The target is flavodoxin from Lactobacillaceae.

Target sequence: MATAKIVFASMTGNNEEIAEIVQEGLEDAGVDVDVTEISQADASEFEDVDICIIATYTYGEANLPDEAQDFFEDLQTVDLTGKVYGCCGSGDTFYDNFCSAVDDFSKVFADNGAIQGAPNVKIDLAPETEDIEKLDQFTAQIVAKQKELG

Starting binder sequence: SNLTEDEYYELAEQFADIMKDNPALKRELDRLRKQGNMDEAERVVEEFAEENGYDPEELLDMYDGFYRQ

In silico complex, binder last:
Amino acid sequence: MATAKIVFASMTGNNEEIAEIVQEGLEDAGVDVDVTEISQADASEFEDVDICIIATYTYGEANLPDEAQDFFEDLQTVDLTGKVYGCCGSGDTFYDNFCSAVDDFSKVFADNGAIQGAPNVKIDLAPETEDIEKLDQFTAQIVAKQKELG
Amino acid sequence: SNLTEDEYYELAEQFADIMKDNPALKRELDRLRKQGNMDEAERVVEEFAEENGYDPEELLDMYDGFYRQ
Repeated sequence: MATAKIVFASMTGNNEEIAEIVQEGLEDAGVDVDVTEISQADASEFEDVDICIIATYTYGEANLPDEAQDFFEDLQTVDLTGKVYGCCGSGDTFYDNFCSAVDDFSKVFADNGAIQGAPNVKIDLAPETEDIEKLDQFTAQIVAKQKELG
Repeated sequence: SNLTEDEYYELAEQFADIMKDNPALKRELDRLRKQGNMDEAERVVEEFAEENGYDPEELLDMYDGFYRQ
């Protein structure tokens, strides 16, 4: 049975909803899932699972959430060799640096040896039906990649 | 305004608390912003403030912090 950890950062509730949609898709695929808000999360725990997921907002001009800063720094030193990762998040397309924190996390996962399970998913504000479909595809691709490697 | 990031976070959290009690308003503001109707979104916030006893300028600052994403 594959295991997953989802860590989310959410101010408006949008990224918590994204995390829940991804959690449900993983659980429907038989994956055992832990979901933790990023200020409560320990980055080293990604070493203990098969699938690593971030759902995050970006604040201001391309800033990581304040509550994500320590986690992001700690993640730099976690050995993620052999893990499958996925990164997603919600922002507002009104801003030029739309969801750049999603890309920042994706780079750290890749640099630390994780295998990307699906392309990053970036959602405009609260998820709607089309966004849920994108998240379901994202989740299915991640599961398929993990099975391929596992 | 020239608010600090900490001030924006505080305002954003205040607006988030208001939106938890007013999910229809959040949906309407998201819809208007997705359409690019920023002036109308601000007018909706001002009307809500007047109807619910908030200072419109203060509530708009909270709104600005909330949508700084």

Nothing here has been measured: the structures and all effects on binding are computed predictions.

Round 1 makes two substitutions in the binder, K26R/Q69S. K26, in helix 2, rests against target T12 and hydrogen-bonds to target N14. Q69, the C-terminal residue, lies against target Y57 and Y59 and shares a main-chain hydrogen bond with target D92. The pair ranks lower than the starting design, which remains the parent. The variant cannot be placed reliably on the target, and either the larger arginine or the shorter serine could be responsible.

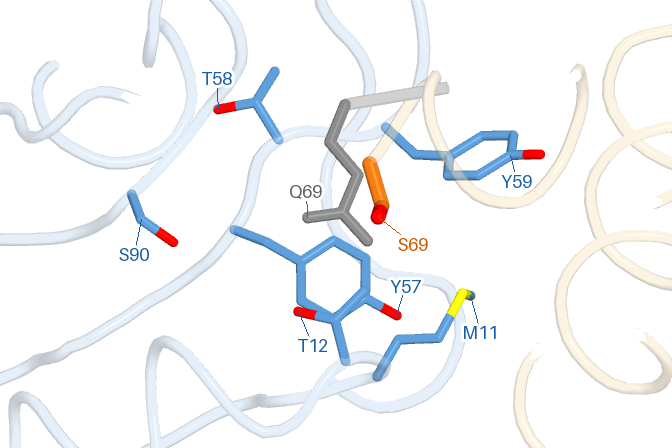
Q69S near target Y57, T58 and Y59, with the old side chain in gray, the new one in orange and target residues in blue. The close-ups each come from a single predicted structure, whose polar contacts are dashed; the text goes by what most predictions agree on, which may be fewer bonds.

Round 2 tries K34Y in helix 2. The lysine lies along target D124 and L125, hydrogen-bonds to the backbone of target A126 and forms a salt bridge with target E128. The substitution is predicted to impair binding severely. No dependable pose emerges, but tyrosine cannot make that salt bridge, and its ring may fit poorly where a flexible chain lay.

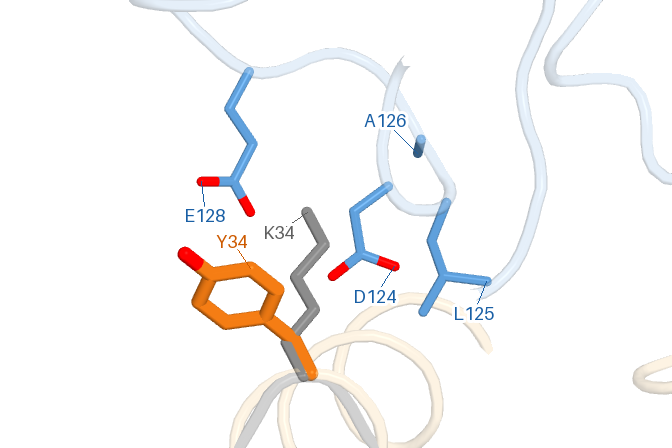
K34Y laid onto the parent's pose, beside target D124, L125, A126 and E128.

In round 3, K34M replaces the same lysine, the partner of target A126 and E128, with a flexible, uncharged chain. This ranks far lower than the parent, and its placement is uncertain. Since methionine roughly preserves lysine's shape, the likeliest loss common to both replacements is the charged amino group.

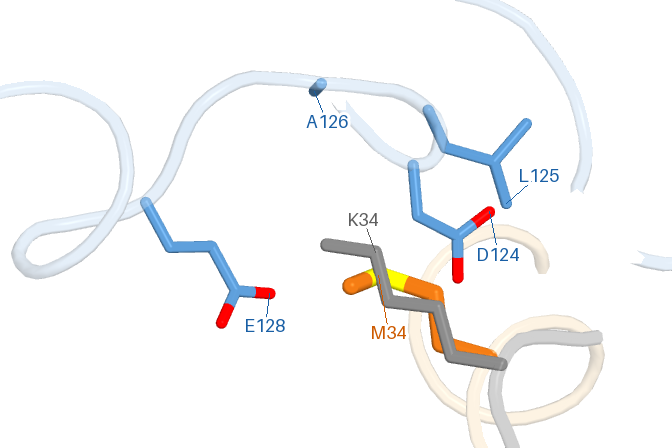
K34M laid onto the parent's pose, with target D124, L125, A126 and E128.

Round 4 moves to helix 4 with G65H, where the glycine backbone hydrogen-bonds to target Y59. The modelled interface deteriorates sharply, leaving no trustworthy contacts to read. With the main chain so close to the target, there may be no room for a side chain.

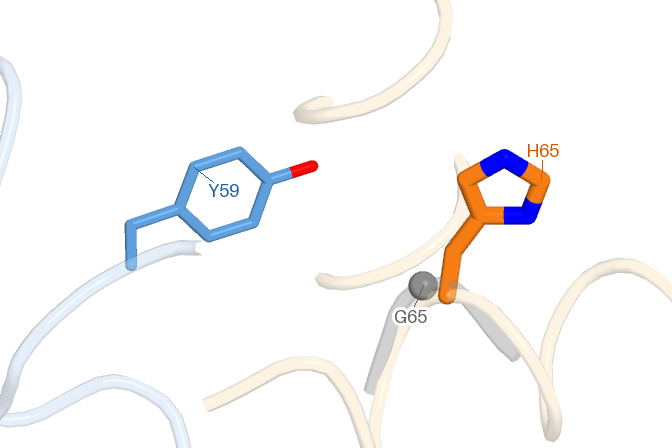
G65H next to target Y59.

Round 5 reverses a charge in helix 1 with D6K. The aspartate sits near another acid, target D66. The ranking is essentially unchanged, and the parent keeps D6. The lysine finds no lasting partner on the target, which suggests that this position is too exposed to solvent for either charge to matter much.

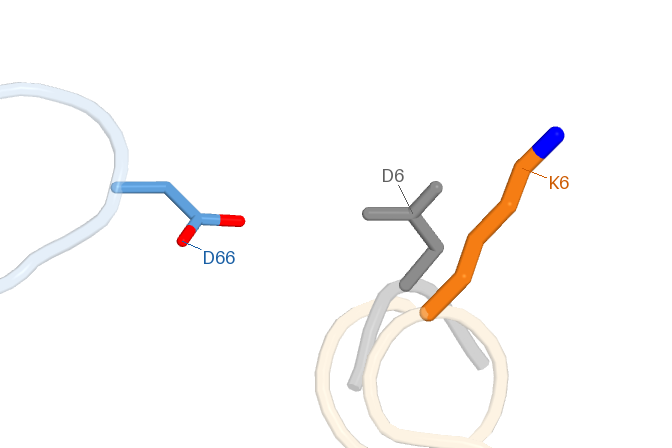
D6K and target D66.

Round 6 reverses a charge in helix 2 with R33E, at an arginine that forms a salt bridge with target D92. This is predicted to impair binding. The new geometry is uncertain, but the probable cost is that an attractive pair becomes two carboxylates facing each other.

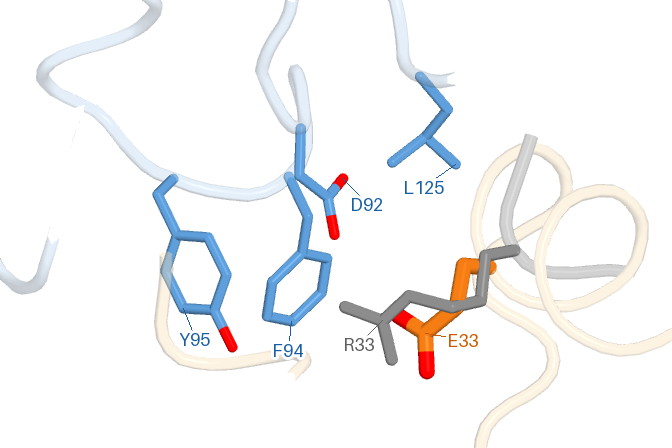
R33E among target D92, F94, Y95 and L125.

Round 7 combines Y9N/Q69W. Y9, in helix 1, touches target M11, Y57, Y59 and D66 and hydrogen-bonds to the backbone of that aspartate, while Q69 links target Y57, Y59 and D92. The variant ranks far lower and has no well-defined pose. Asparagine may be too short or tryptophan too bulky; the two effects cannot be separated.

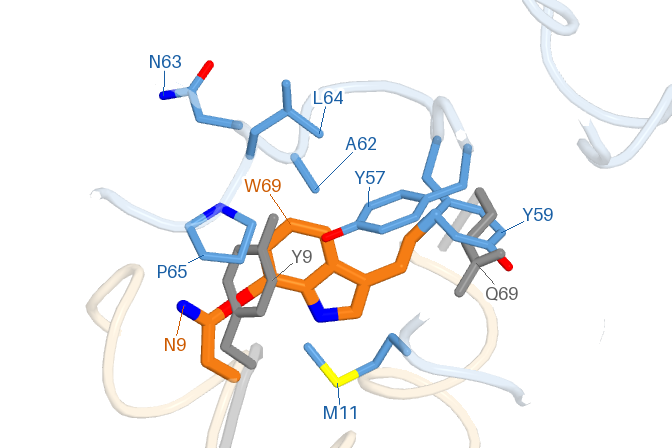
Y9N/Q69W with target residues including M11, Y57 and Y59.

Round 8 tests R33Y/R68D. R33 pairs with target D92, and R68, in the binder's tail, leans on target Y59 and G60, bonding to the glycine backbone to backbone. Together the substitutions are predicted to impair binding greatly. Without a reliable pose, plausible causes are the missing salt bridge, a new carboxylate near an acidic target, or both.

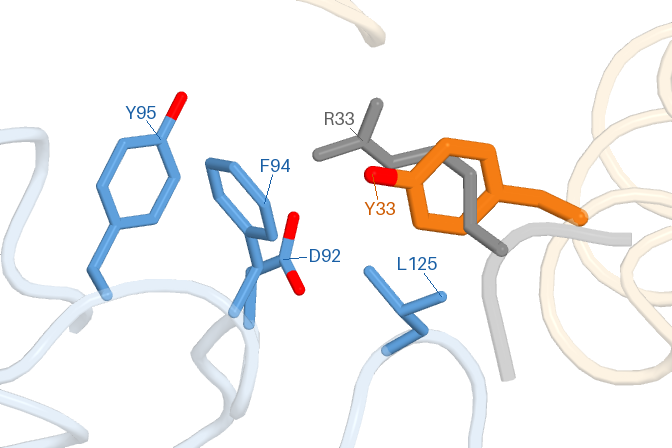
R33Y beside target D92, F94, Y95 and L125.

Round 9 makes M38Y in helix 3, where the methionine rests on target F94. The modelled interface improves, and this variant becomes the parent. Y38 meets the same phenylalanine and gains no other partner, so the benefit probably comes from a broad, rigid ring fitting an aromatic neighbour better than a flexible chain does.

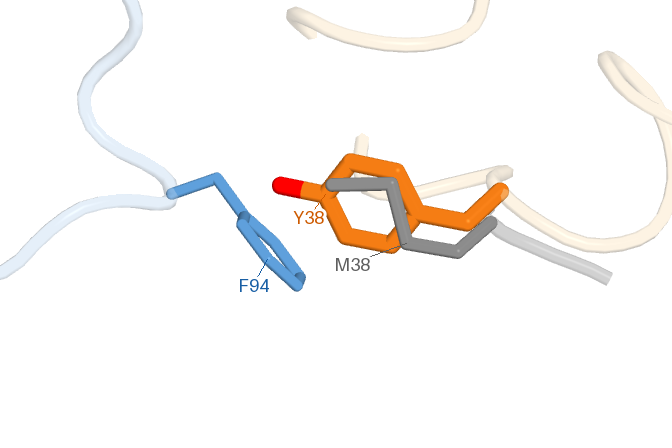
M38Y against target F94.

Round 10 adds A12G/G36K. A12, in helix 1, contacts target M11, while G36, in a loop, has no consistent contact with the target. The pair ranks higher, and both substitutions pass into the parent. G12 only grazes target M11, and K36 hydrogen-bonds to target T93. Binder Y9 also gives up its bond to the backbone of target D66, gaining one to target Y57 and another from its own backbone to target Y59. Removing the methyl group may let helix 1 settle differently, or the lysine may add a useful anchor, but neither can be credited alone.

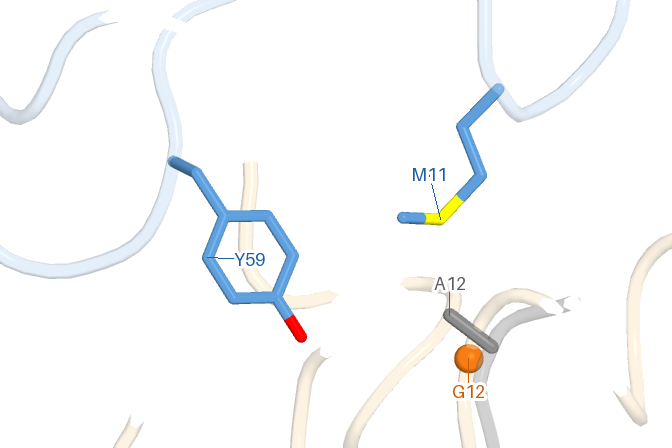
A12G near target M11 and Y59.

Round 11 puts a branched side chain on the glycine that skims target M11, with G12V. The modelled interface deteriorates badly, and the binder's position is no longer clear. Both alanine and glycine are accommodated here, so valine probably exceeds the space between helix and target.

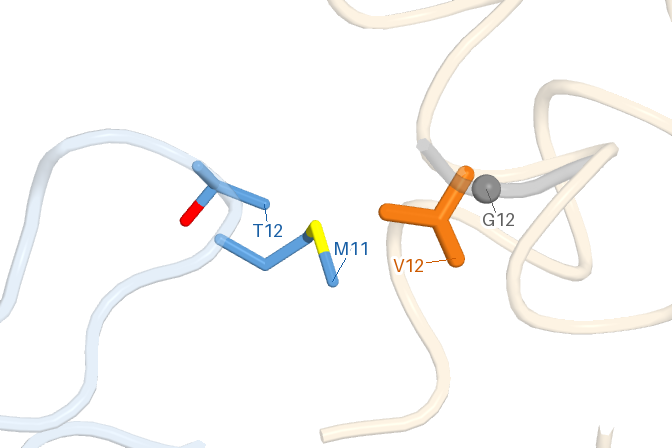
G12V beside target M11 and T12.

In round 12, Q69R changes only the terminal glutamine, which touches target Y57 and Y59 and bonds to the main chain of target D92. It ranks far lower than the parent, with no credible pose. Arginine may be too long, or its charge too hard to bury. A close fit for glutamine would also agree with the serine and tryptophan variants, although each carried a second substitution.

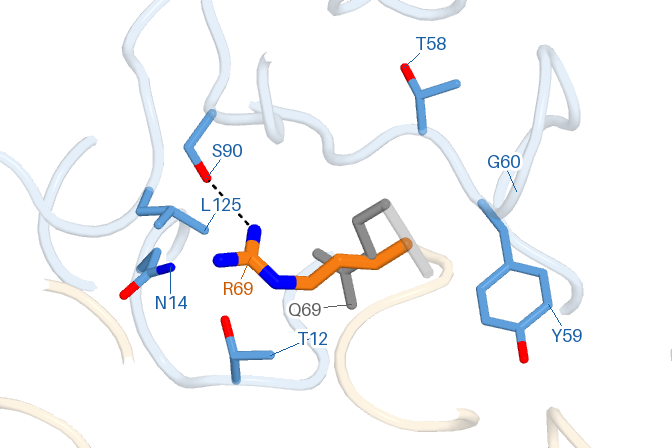
Q69R surrounded by target T12, N14, T58, Y59 and S90.

Round 13 tries D30Y, at a helix 2 aspartate lying against target L125. The substitution is predicted to impair binding heavily. A tyrosine beside a leucine is reasonable chemistry, and with no secure pose the contacts do not explain the result, though crowding is one possibility.

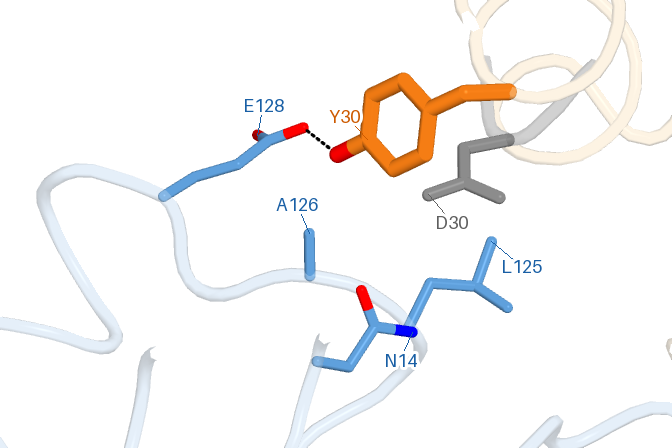
D30Y with target N14, L125, A126 and E128.

Round 14 brings G65I to the glycine whose backbone bonds to target Y59. The variant ranks far lower and cannot be positioned with confidence. A polar ring and a branched hydrocarbon have now fared alike here, which points to size as the shared problem.

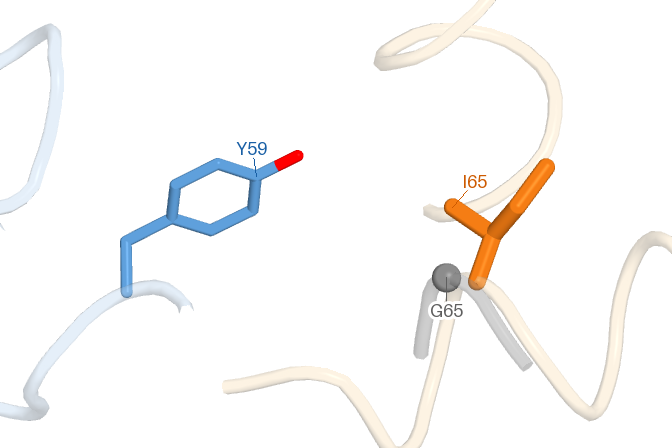
G65I next to target Y59.

Round 15 makes Y67L in helix 4. The tyrosine sits against target L125, and its backbone hydrogen-bonds to target Y95. The modelled interface deteriorates steeply, and the new contacts are unresolved. Leucine offers the same backbone groups, so the loss presumably lies in the shape or reach of the ring, which may hold that backbone in place.

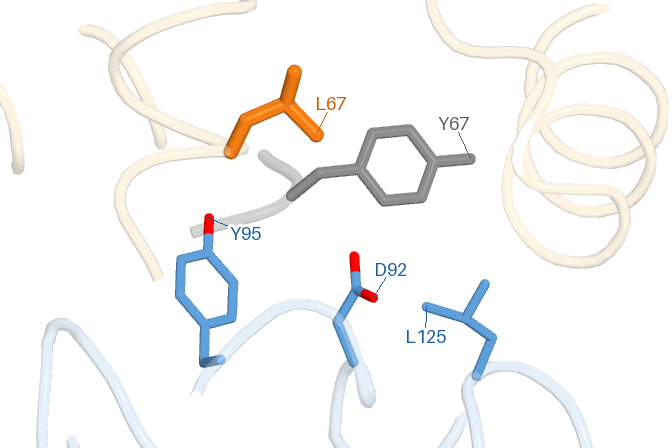
Y67L near target D92, Y95 and L125.

Round 16 tests Y9K. In the parent, this tyrosine touches target M11, Y57, Y59 and D66, hydrogen-bonds to target Y57 and E67, and bonds through its backbone to target Y59. The substitution is predicted to improve binding and is carried forward. K9 still lies against target M11, Y57 and Y59 and keeps the bonds to both tyrosines, while forming salt bridges with target D66 and E67. Further along the binder's helix, E13 comes into contact with target M11 as A16 loses it. Lysine seems to suit a mixed site, its methylenes covering the nonpolar surface and its charged tip reaching the acids, which the short, neutral asparagine of round 7 probably could not do.

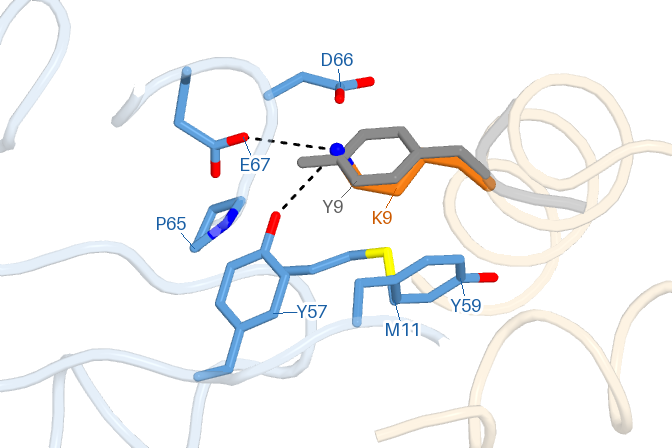
Y9K among target M11, Y57, Y59, D66 and E67.

Round 17 makes R68L, at the tail arginine that rests on target Y59 and G60 and shares a main-chain hydrogen bond with the latter. The variant ranks about level with the parent, so R68 stays. Leucine preserves those contacts and also reaches target Y95. Binder E5 picks up contacts with target Y59 and G60 and a bond to the backbone of target E61, while binder Y8 stops packing against target Y59. These shifts may cancel out, and the arginine's charge appears dispensable.

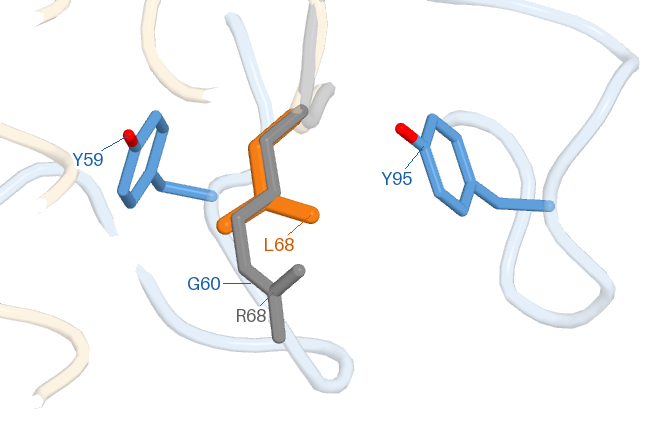
R68L beside target Y59, G60 and Y95.

The best design of the series is the round 16 variant, Y9K/A12G/G36K/M38Y, which ranks far higher than the start and has a confidently predicted interface.

Final binder sequence: SNLTEDEYKELGEQFADIMKDNPALKRELDRLRKQKNYDEAERVVEEFAEENGYDPEELLDMYDGFYRQ

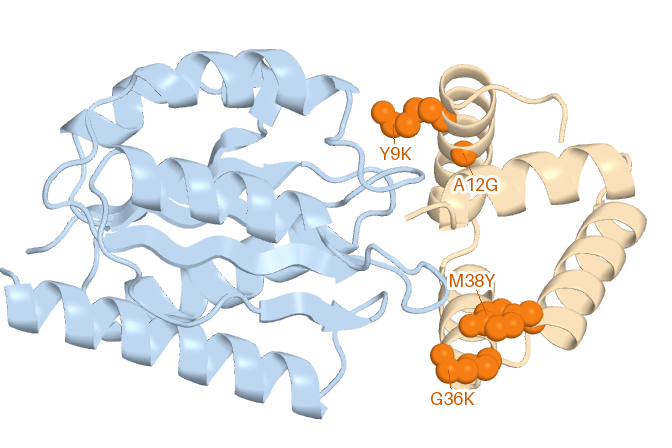
The whole final complex, with the target in pale blue, the binder in pale orange and the side chains that differ from the start as orange spheres.

The predictions favor a binder that covers the target's exposed aromatic loops, around Y57, Y59, F94 and Y95, and puts positive charges within reach of particular acids at their edges. That means lysine at binder position 9 for target D66 and E67, arginine at 33 for target D92, and lysine at 34 for target E128. Mere proximity to an acid, as at position 6, brings no predicted gain. Tyrosine is preferred to methionine at 38, against target F94, and to leucine at 67, against target L125. Glycine at 12 and lysine at 36 are favored as a pair.

Where the binder approaches closely, the models favor keeping glycine at 65, a very small residue at 12 and glutamine at 69, while position 68 accepts arginine or leucine with its backbone bond intact. The changes to avoid, on these predictions, are removing the positive charge at 33 or 34, trading the ring at 67 for leucine, and adding bulk at 12, 30, 65 or 69.